Scientist: How does a binder grip a mostly helical surface where glutamines and acidic side chains lie among leucines and other nonpolar groups? That is the problem at this site on a TIGR02444 family protein from Dasania.

The target sequence is: MDNNPFWQYSLTVYRRPAVAELCLQLQDDYGVDINMLLCAAWLASIGQPLTASLLQTLQTESEQWQQQCVQPLREARRFLKHNSSADIYQQAKALELQAEAVQQQRLYLHVRQLPLAAAQQDLLPANVAAYLSGCVADKTVLDQIVQQFTGLLSQHEVTAVNTAANQRV

The starting binder, a nanobody, is: QVQLVESGGGLVQPGRSLRLSCAASGYTSSSGTRAWYRQAPGKQRELVASILGSGAAYYADSVKGRFTISRDNGKNTVYLQMNSLKPEDTAVYYCNVGFGKYWGQGTQVTVSS

The predicted pose of the binder on its target:
């Protein structure tokens, strides 16, 4: 976890309330995997294009981990919230968070194995669009979501971020 | 069943201001993203500004510093204050809710000397 630059990038970006709010709306409206979206943005920040082959690899890994691990744990946590002691609920919540961190580590290990790419400009809209095109069918809507998300990430937020970002809903 | 009605468009001289309004009826979600788009003749529709339920706003580069989006959740209305208008701002302006889910009919803004 300490040596995962994708995790550190995600913490920095997602703790901004406007970014977290937009990500949660995209998750609710279009089924966006927030970790995949953040990964697309992180890859741009390190000069790595999100090619179709890389996207397929990361998407397959992310979907399997979400389906087999995170979602079942989340369902269990939600049940325990109202049907068990606070201690059992907190342990389930901690385990779900660890499963999310493992997802980010697994994605990072795929990226770490890639050859270094030459520095490229303006990868952020291209990488984000590459991932979101599988979630959003209407091209006009896709383009506007890409503009909104990348616009938020490109702004230097001067307001202190006081709210811990939360990837669950 | 959701209806969006834009108002406040018109013909103005360069450098002047207009304030657009979009009232929503038949849907009362205060958490939904609201946006203004515009479409000039012969061009594709483009995002002008959007505002989240929290009040966080995004602006296209072409309008930053000149346009301000705001919302009044009690009236279920979103506004676009357009200052320092330029001929390039001439377009039909559309209100949008839910990332393209609901669109208004549009209001014409014409900036001409």
């Amino acid at each position: 976890m300490d040596n995962n630059p994708f995790w550190q990038y995600s913490l920095t970006v997602y703790r901004r309330p406007a970014v977290a709010e937009l990500c949660l709306q995209l998750q609710d409206d279009y089924g966006v995997d927030i970790n995949m979206l953040l990964c697309a943005a992180w890859l741009a920040s390190i000069g790595q294009p999100l090619t179709a082959s890389l996207l397929q690899t990361l998407q397959t890994e992310s979907e399997q981990w979400q389906q087999q691990c995170v979602q079942p744990l989340r369902e269990a946590r939600r049940f325990l919230k109202h049907n068990s002691s606070a201690d059992i609920y907190q342990q389930a919540k901690a385990l779900e968070l660890q499963a999310e961190a493992v997802q980010q580590q697994r994605l990072y290990l795929h990226v770490r194995q890639l050859p270094l790419a030459a520095a490229q400009q303006d990868l952020l809209p291209a990488n984000v669009a590459a991932y979101l095109s599988g979630c959003v069918a209407d091209k006009t809507v896709l383009d506007q979501i890409v503009q909104q998300f990348t616009g938020l990430l490109s702004q230097h937020e001067v307001t202190a971020v006081n709210t811990a970002a939360n990837q669950r809903v | 069943q959701v209806q969006l009605v834009e108002s406040g468009g018109g013909l103005v001289q360069p450098g002047r201001s207009l304030r657009l309004s979009c009232a929503a009826s038949g849907y009362t979600s205060s958490s939904g993203t609201r946006a203004w788009y515009r479409q000039a003749p012969g061009k594709q529709r483009e995002l002008v500004a959007s505002i989240l339920g929290s009040g966080a706003a995004y602006y296209a580069d072409s309008v930053k510093g000149r346009f301000t989006i705001s919302r009044d959740n009690g009236k279920n209305t979103v506004y676009l204050q357009m200052n320092s208008l330029k001929p390039e701002d001439t377009a039909v302006y559309y209100c949008n809710v839910g990332f393209g889910k609901y669109w208004g009919q549009g209001t014409q803004v014409t900036v001409s000397s």

Colleague: It has to combine hydrogen bonding with close packing. All structures and outcomes here are computed predictions, untested by experiment. Numbering runs sequentially along each chain, without an antibody scheme. Mutations are always in the binder, and the partners they touch belong to the target. Each design is compared with the best so far, called the reference.

Scientist: Take Ser31Thr, Thr33Tyr and Leu52Phe. In the binder's CDR1 loop, Thr33 and the Ser31 backbone hydrogen-bond to target Gln25, while Leu52 in CDR2 rests against Ala18 and Glu21.

Colleague: Together they are expected to hurt. No reliable bound arrangement emerges, so contacts cannot tell us which mutation is responsible.

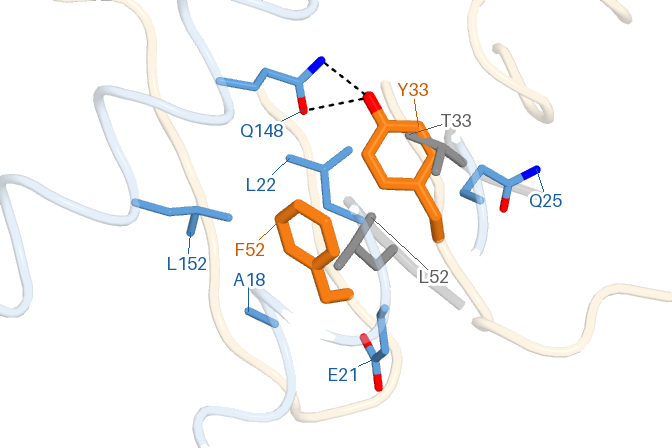
Leu52Phe and Thr33Tyr near target Ala18, Glu21, Gln25 and Gln148, with old side chains gray, new ones orange and target residues blue. Each close-up shows one of several predicted models, with close polar atoms joined by dashes; the text counts only contacts that most of the models share.

Scientist: What about Ser31Leu, Ser50Asp and Phe99Ile? Ser31 bonds to Gln25, and Ser50 in CDR2 to Gln148. Phe99 in CDR3 lies against Leu22, Tyr30, Ile145 and Gln148, with a backbone hydrogen bond to Tyr30.

Colleague: The predicted effect is negative, and the starting design remains the reference. The binder's placement is uncertain, leaving the cause open.

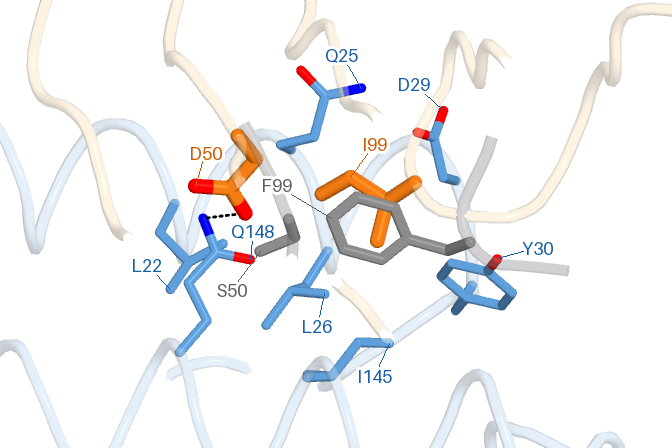
Phe99Ile and Ser50Asp with target Leu22, Tyr30, Ile145 and Gln148.

Scientist: Suppose we combine Thr33Tyr, Leu52Phe and Phe99Val. That alters the residues touching Gln25, the Ala18 and Glu21 patch, and the surface around Leu22, respectively.

Colleague: This is predicted to be highly beneficial, and it becomes the reference. The binder shifts. Tyr33 packs against and hydrogen-bonds to Gln148, Phe52 adds Gln148 and Leu152 to the earlier contacts, and Val99 keeps Leu22 and the backbone bond to Tyr30. Binder Leu47 and Tyr59 gain backbone hydrogen bonds to target Gln147 and Gln155, respectively. Both aromatics also appear in the unfavorable Ser31Thr design, so perhaps they need a smaller residue at 99 to settle in.

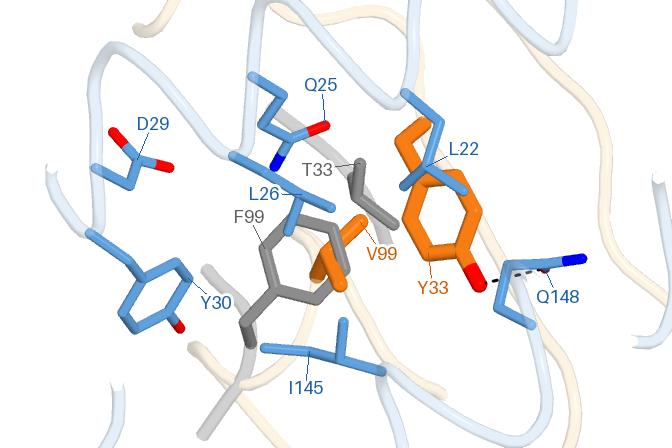
Phe99Val and Thr33Tyr with target Leu22, Gln25, Tyr30 and Gln148.

Scientist: With those carried forward, what does Tyr58Ser do? This CDR2 tyrosine lies against target Gly151 and Gln155.

Colleague: It is expected to hurt badly. There is no dependable docking to inspect, but glycine leaves an open patch on a helix that a ring can cover and serine probably cannot.

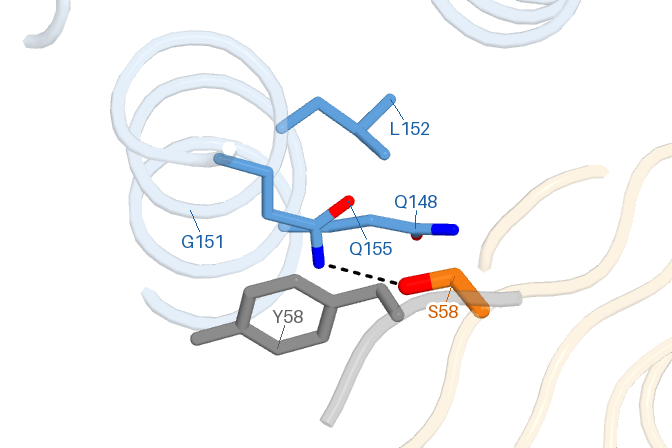
Tyr58Ser beside target Gly151, Leu152 and Gln155.

Scientist: Consider Ser31Tyr, Gly53Trp and Ser54Ile. Ser31 hydrogen-bonds to Gln25. In CDR2, the backbones of Gly53 and Ser54 bond to Glu21, as does the Ser54 hydroxyl.

Colleague: The set is predicted to be severely damaging, with no settled placement. Added bulk and the lost hydroxyl may disrupt the hold on Glu21, though the individual effects are inseparable.

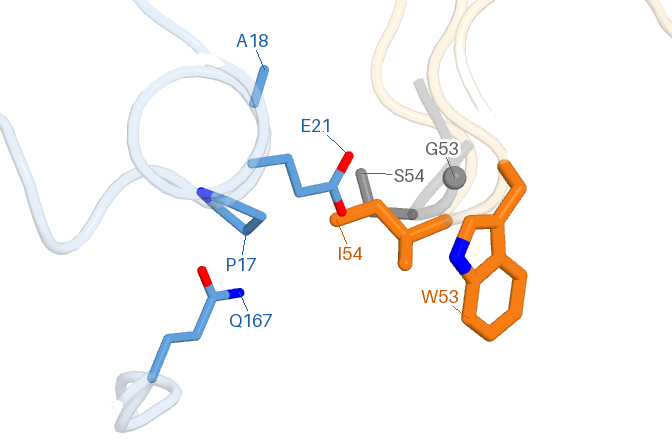
Gly53Trp and Ser54Ile laid onto the reference pose, near target Pro17, Ala18 and Glu21.

Scientist: And Phe52Leu alone? The ring touches Ala18, Glu21, Gln148 and Leu152.

Colleague: The predicted effect is strongly negative. Leucine keeps only Ala18 and Glu21, and the binder moves, losing the backbone bonds to Gln147 and Gln155 despite some new packing elsewhere. Phenylalanine seems to bridge the two helical stretches in a way leucine cannot.

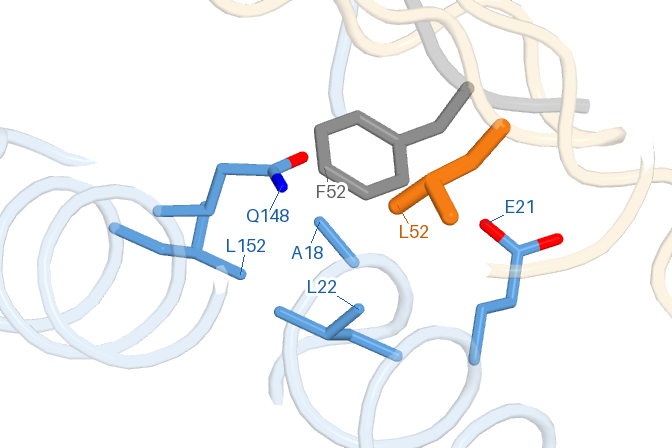
Phe52Leu among target Ala18, Glu21, Gln148 and Leu152.

Scientist: How does Tyr58Thr fare, replacing the ring over Gly151 and Gln155?

Colleague: It is predicted to be very deleterious. Threonine only grazes Leu152. Binder Gly32 and Tyr33 gain backbone bonds to Glu21, but Ser54 loses its own, and Leu47 loses its bond to Gln147. Serine and threonine both retain a hydroxyl, so tyrosine's ring and reach are probably what matter.

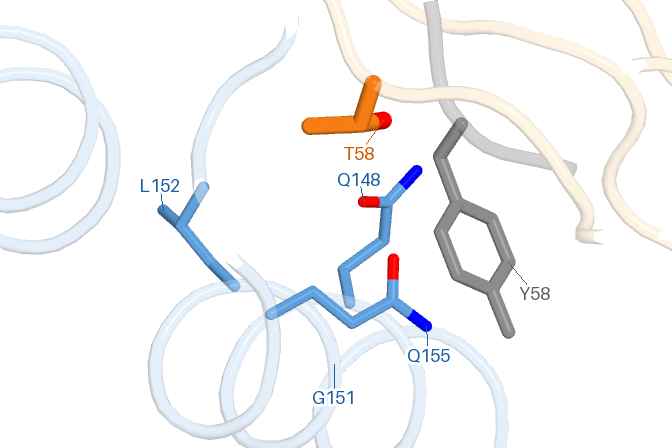
Tyr58Thr with target Gly151, Leu152 and Gln155.

Scientist: What of Tyr33Lys, where tyrosine both packs against and hydrogen-bonds to Gln148?

Colleague: A large negative effect is predicted, and the binder has no clear position. Lysine can donate hydrogen bonds, but its flexible, charged chain is probably a poor substitute for a flat ring.

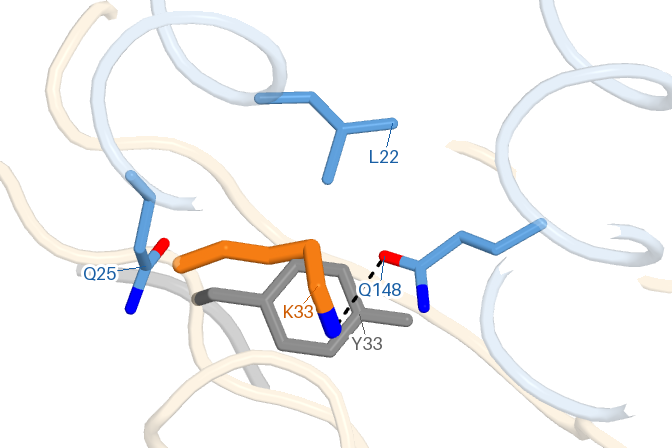
Tyr33Lys near target Leu22, Gln25 and Gln148.

Scientist: Another design has Tyr33Leu, Phe52Ser and Gly53His. Tyr33 holds Gln148, Phe52 spans from Ala18 across to Leu152, and the Gly53 backbone bonds to Glu21.

Colleague: These are expected to hurt greatly. In a shifted complex, Leu33 touches Leu22, Ser52 keeps only Ala18, and His53 retains the backbone bond. Binder Ser50 loses its bond to Gln148, while Lys101 gains a salt bridge to target Asp29. The losses around Gln148 likely outweigh that gain.

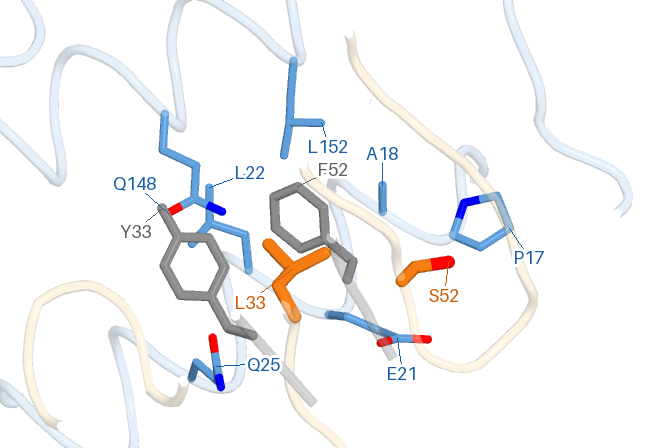
Phe52Ser and Tyr33Leu with target Ala18, Leu22, Gln148 and Leu152.

Scientist: What happens with Val99Ala? Valine contacts Leu22, and its backbone bonds to Tyr30.

Colleague: That is predicted to be highly damaging. No trustworthy arrangement results, but alanine may be too small to fill the space beside Leu22.

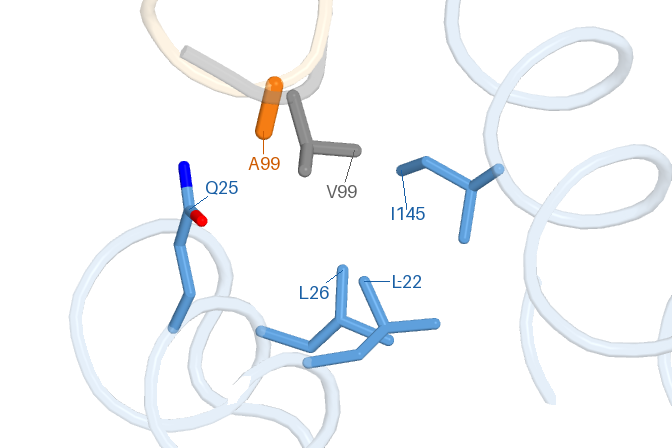
Val99Ala laid onto the reference pose, near target Leu22, Leu26 and Ile145.

Scientist: And its neighbor, with Gly100Leu? Glycine only brushes Tyr30, Val141 and Gln144.

Colleague: Here the predicted effect is sharply negative. Leucine does pack against Val141, Gln144 and Ile145, but the binder shifts. Although other contacts form, binder Tyr37 leaves Gln144, and Leu47 and Ser50 lose their bonds to Gln147 and Gln148. The local gain apparently costs the wider fit.

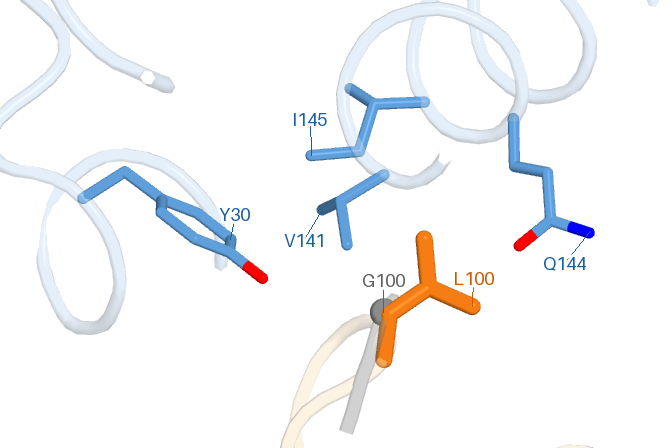
Gly100Leu with target Tyr30, Val141, Gln144 and Ile145.

Scientist: Take Phe52Leu, Ser54Asp and Gly100Ile together. Phe52 bridges Ala18 and Leu152, Ser54 bonds to Glu21, and Gly100 skims the surface near Val141.

Colleague: They are predicted to be strongly deleterious, leaving the docking unresolved. Phe52Leu is unfavorable alone, and aspartate might also repel Glu21.

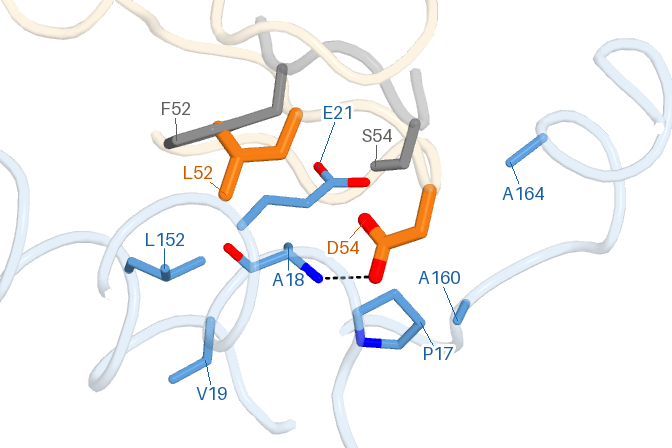
Phe52Leu and Ser54Asp near target Pro17, Ala18, Glu21 and Leu152.

Scientist: What about Ser50Asn, Phe52Val and Gly53Val? Ser50 bonds to Gln148 and Gly53 to Glu21, and Phe52 touches both partners.

Colleague: This design is expected to hurt binding considerably, and its placement is unreliable. Valine plausibly lacks the reach needed at 52, though either accompanying mutation could contribute.

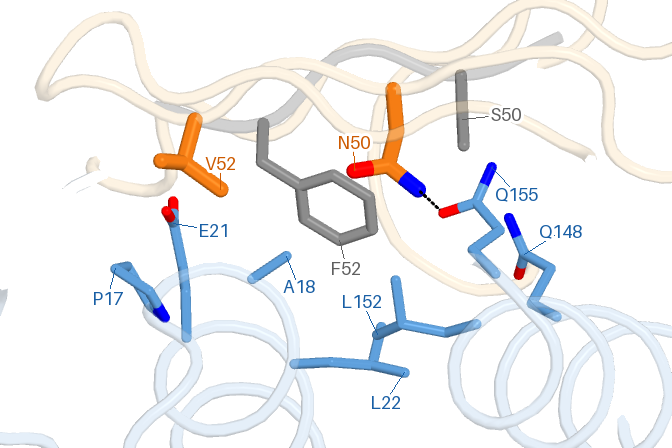
Phe52Val and Ser50Asn with target Ala18, Glu21, Gln148 and Leu152.

Scientist: Val99Phe restores the starting residue where valine meets Leu22 and Tyr30. What follows?

Colleague: It is predicted to be very damaging, with no well-defined complex. Since phenylalanine fits in the starting design, its bulk probably conflicts with the arrangement that Tyr33 and Phe52 favor.

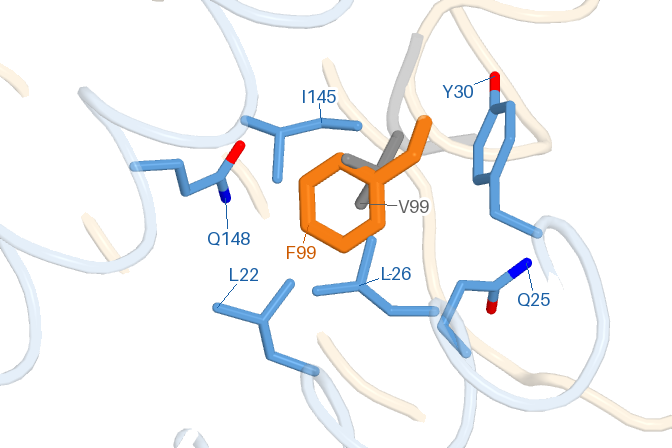
Val99Phe among target Leu22, Tyr30, Ile145 and Gln148.

Scientist: How about Gly53Lys, where the backbone hydrogen-bonds to Glu21?

Colleague: It is predicted to be roughly neutral, so the reference keeps glycine. Lysine preserves the backbone bond but forms no salt bridge, which suggests that the main chain does the work here.

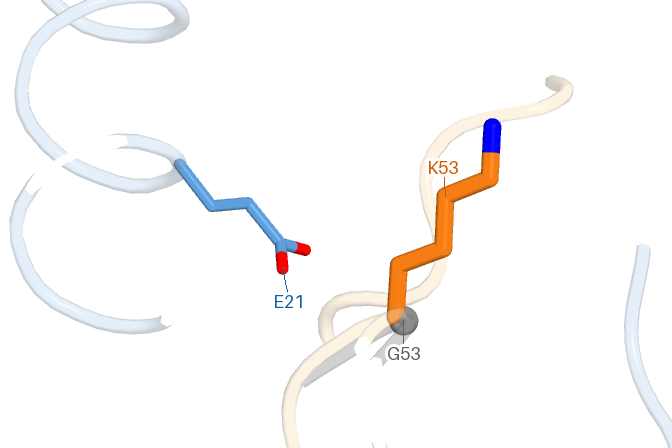
Gly53Lys beside target Glu21, with the old binder laid onto the new pose.

Scientist: And Tyr33Thr, putting the starting residue in place of the tyrosine on Gln148?

Colleague: The predicted effect is large and negative. The binder cannot be placed with confidence. Alongside the lysine result, this suggests that the reference depends on tyrosine's combined packing and hydrogen bonding.

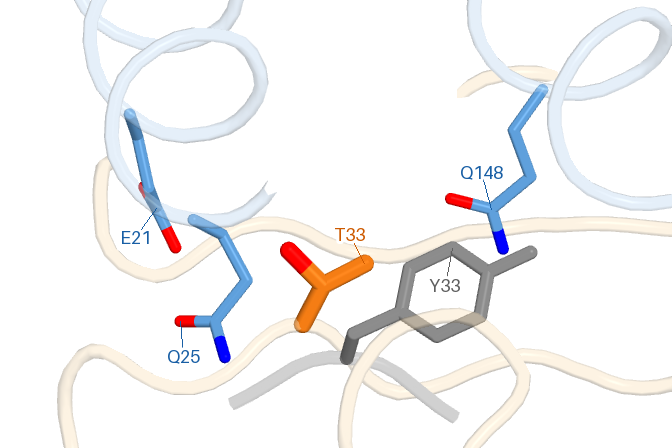
Tyr33Thr with target Glu21, Gln25 and Gln148.

Scientist: What does Gly98Ile do? This CDR3 glycine has no consistent contact with the target.

Colleague: It is predicted to be advantageous and joins the reference. Ile98 packs against Gln25 and Asp29. Binder Tyr33 and Val99 gain backbone bonds to Glu21 and Gln25, respectively, and Ser54 meets Pro17. In exchange, Phe52 leaves Gln148, Val99 leaves Leu22, and Ser54 loses its backbone bond to Glu21. Isoleucine probably covers unused surface, since even polar side chains have carbon stems to pack against, and it may stiffen the loop.

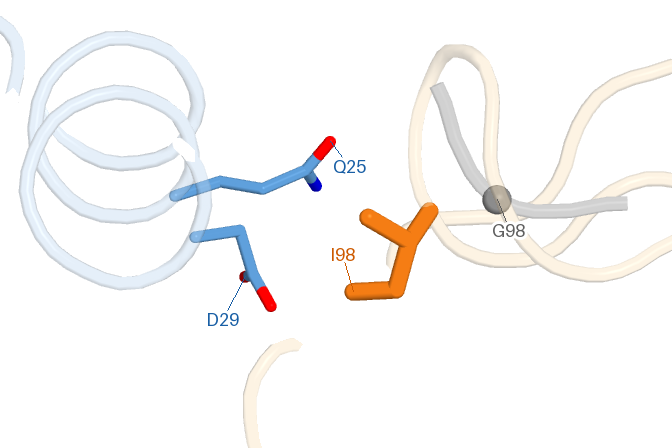
Gly98Ile beside target Gln25 and Asp29.

Scientist: Which design is best overall?

Colleague: The one carrying Thr33Tyr, Leu52Phe, Gly98Ile and Phe99Val, which together are expected to help greatly relative to the start.

Its sequence is: QVQLVESGGGLVQPGRSLRLSCAASGYTSSSGYRAWYRQAPGKQRELVASIFGSGAAYYADSVKGRFTISRDNGKNTVYLQMNSLKPEDTAVYYCNVIVGKYWGQGTQVTVSS

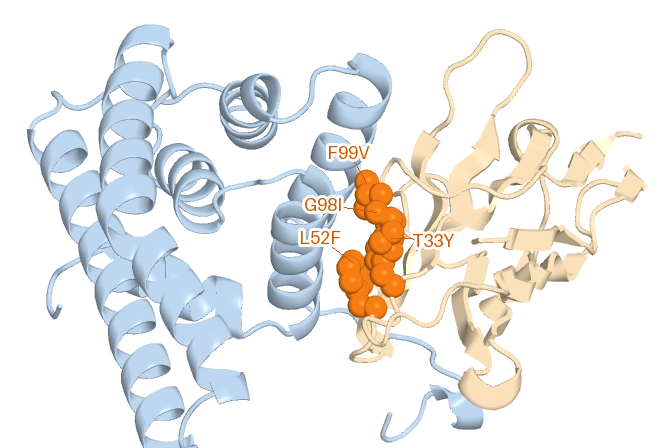
The whole final complex, with the target pale blue, the binder pale orange and side chains that differ from the start as orange spheres.

Scientist: So what does this target want from a binder?

Colleague: The predictions favor aromatic side chains at binder positions 33, 52 and 58: tyrosine on target Gln148, phenylalanine across Ala18, Glu21 and Leu152, and tyrosine over Gly151, Leu152 and Gln155. In CDR3 they favor branched, medium-sized nonpolar residues. Ile98 covers Gln25 and Asp29, while Val99 now packs against Gln144, Ile145 and Gln148 and bonds through its backbone to Gln25 and Tyr30.

Polar contacts surround that packing, with binder Ser50 bonding to Gln148, the Gly53 backbone to Glu21, and Lys101 pairing with Asp29. The framework also takes part, through Leu47 on Gln147 and Tyr37 and Trp103 on Gln144, though no design tests those positions.

The predictions argue against replacing the three aromatics with smaller or flexible residues, putting alanine or phenylalanine at 99 alongside them, or adding bulk at 100. Position 53 tolerates lysine without benefit. Added contact seems to pay only when the rest of the interface can stay seated.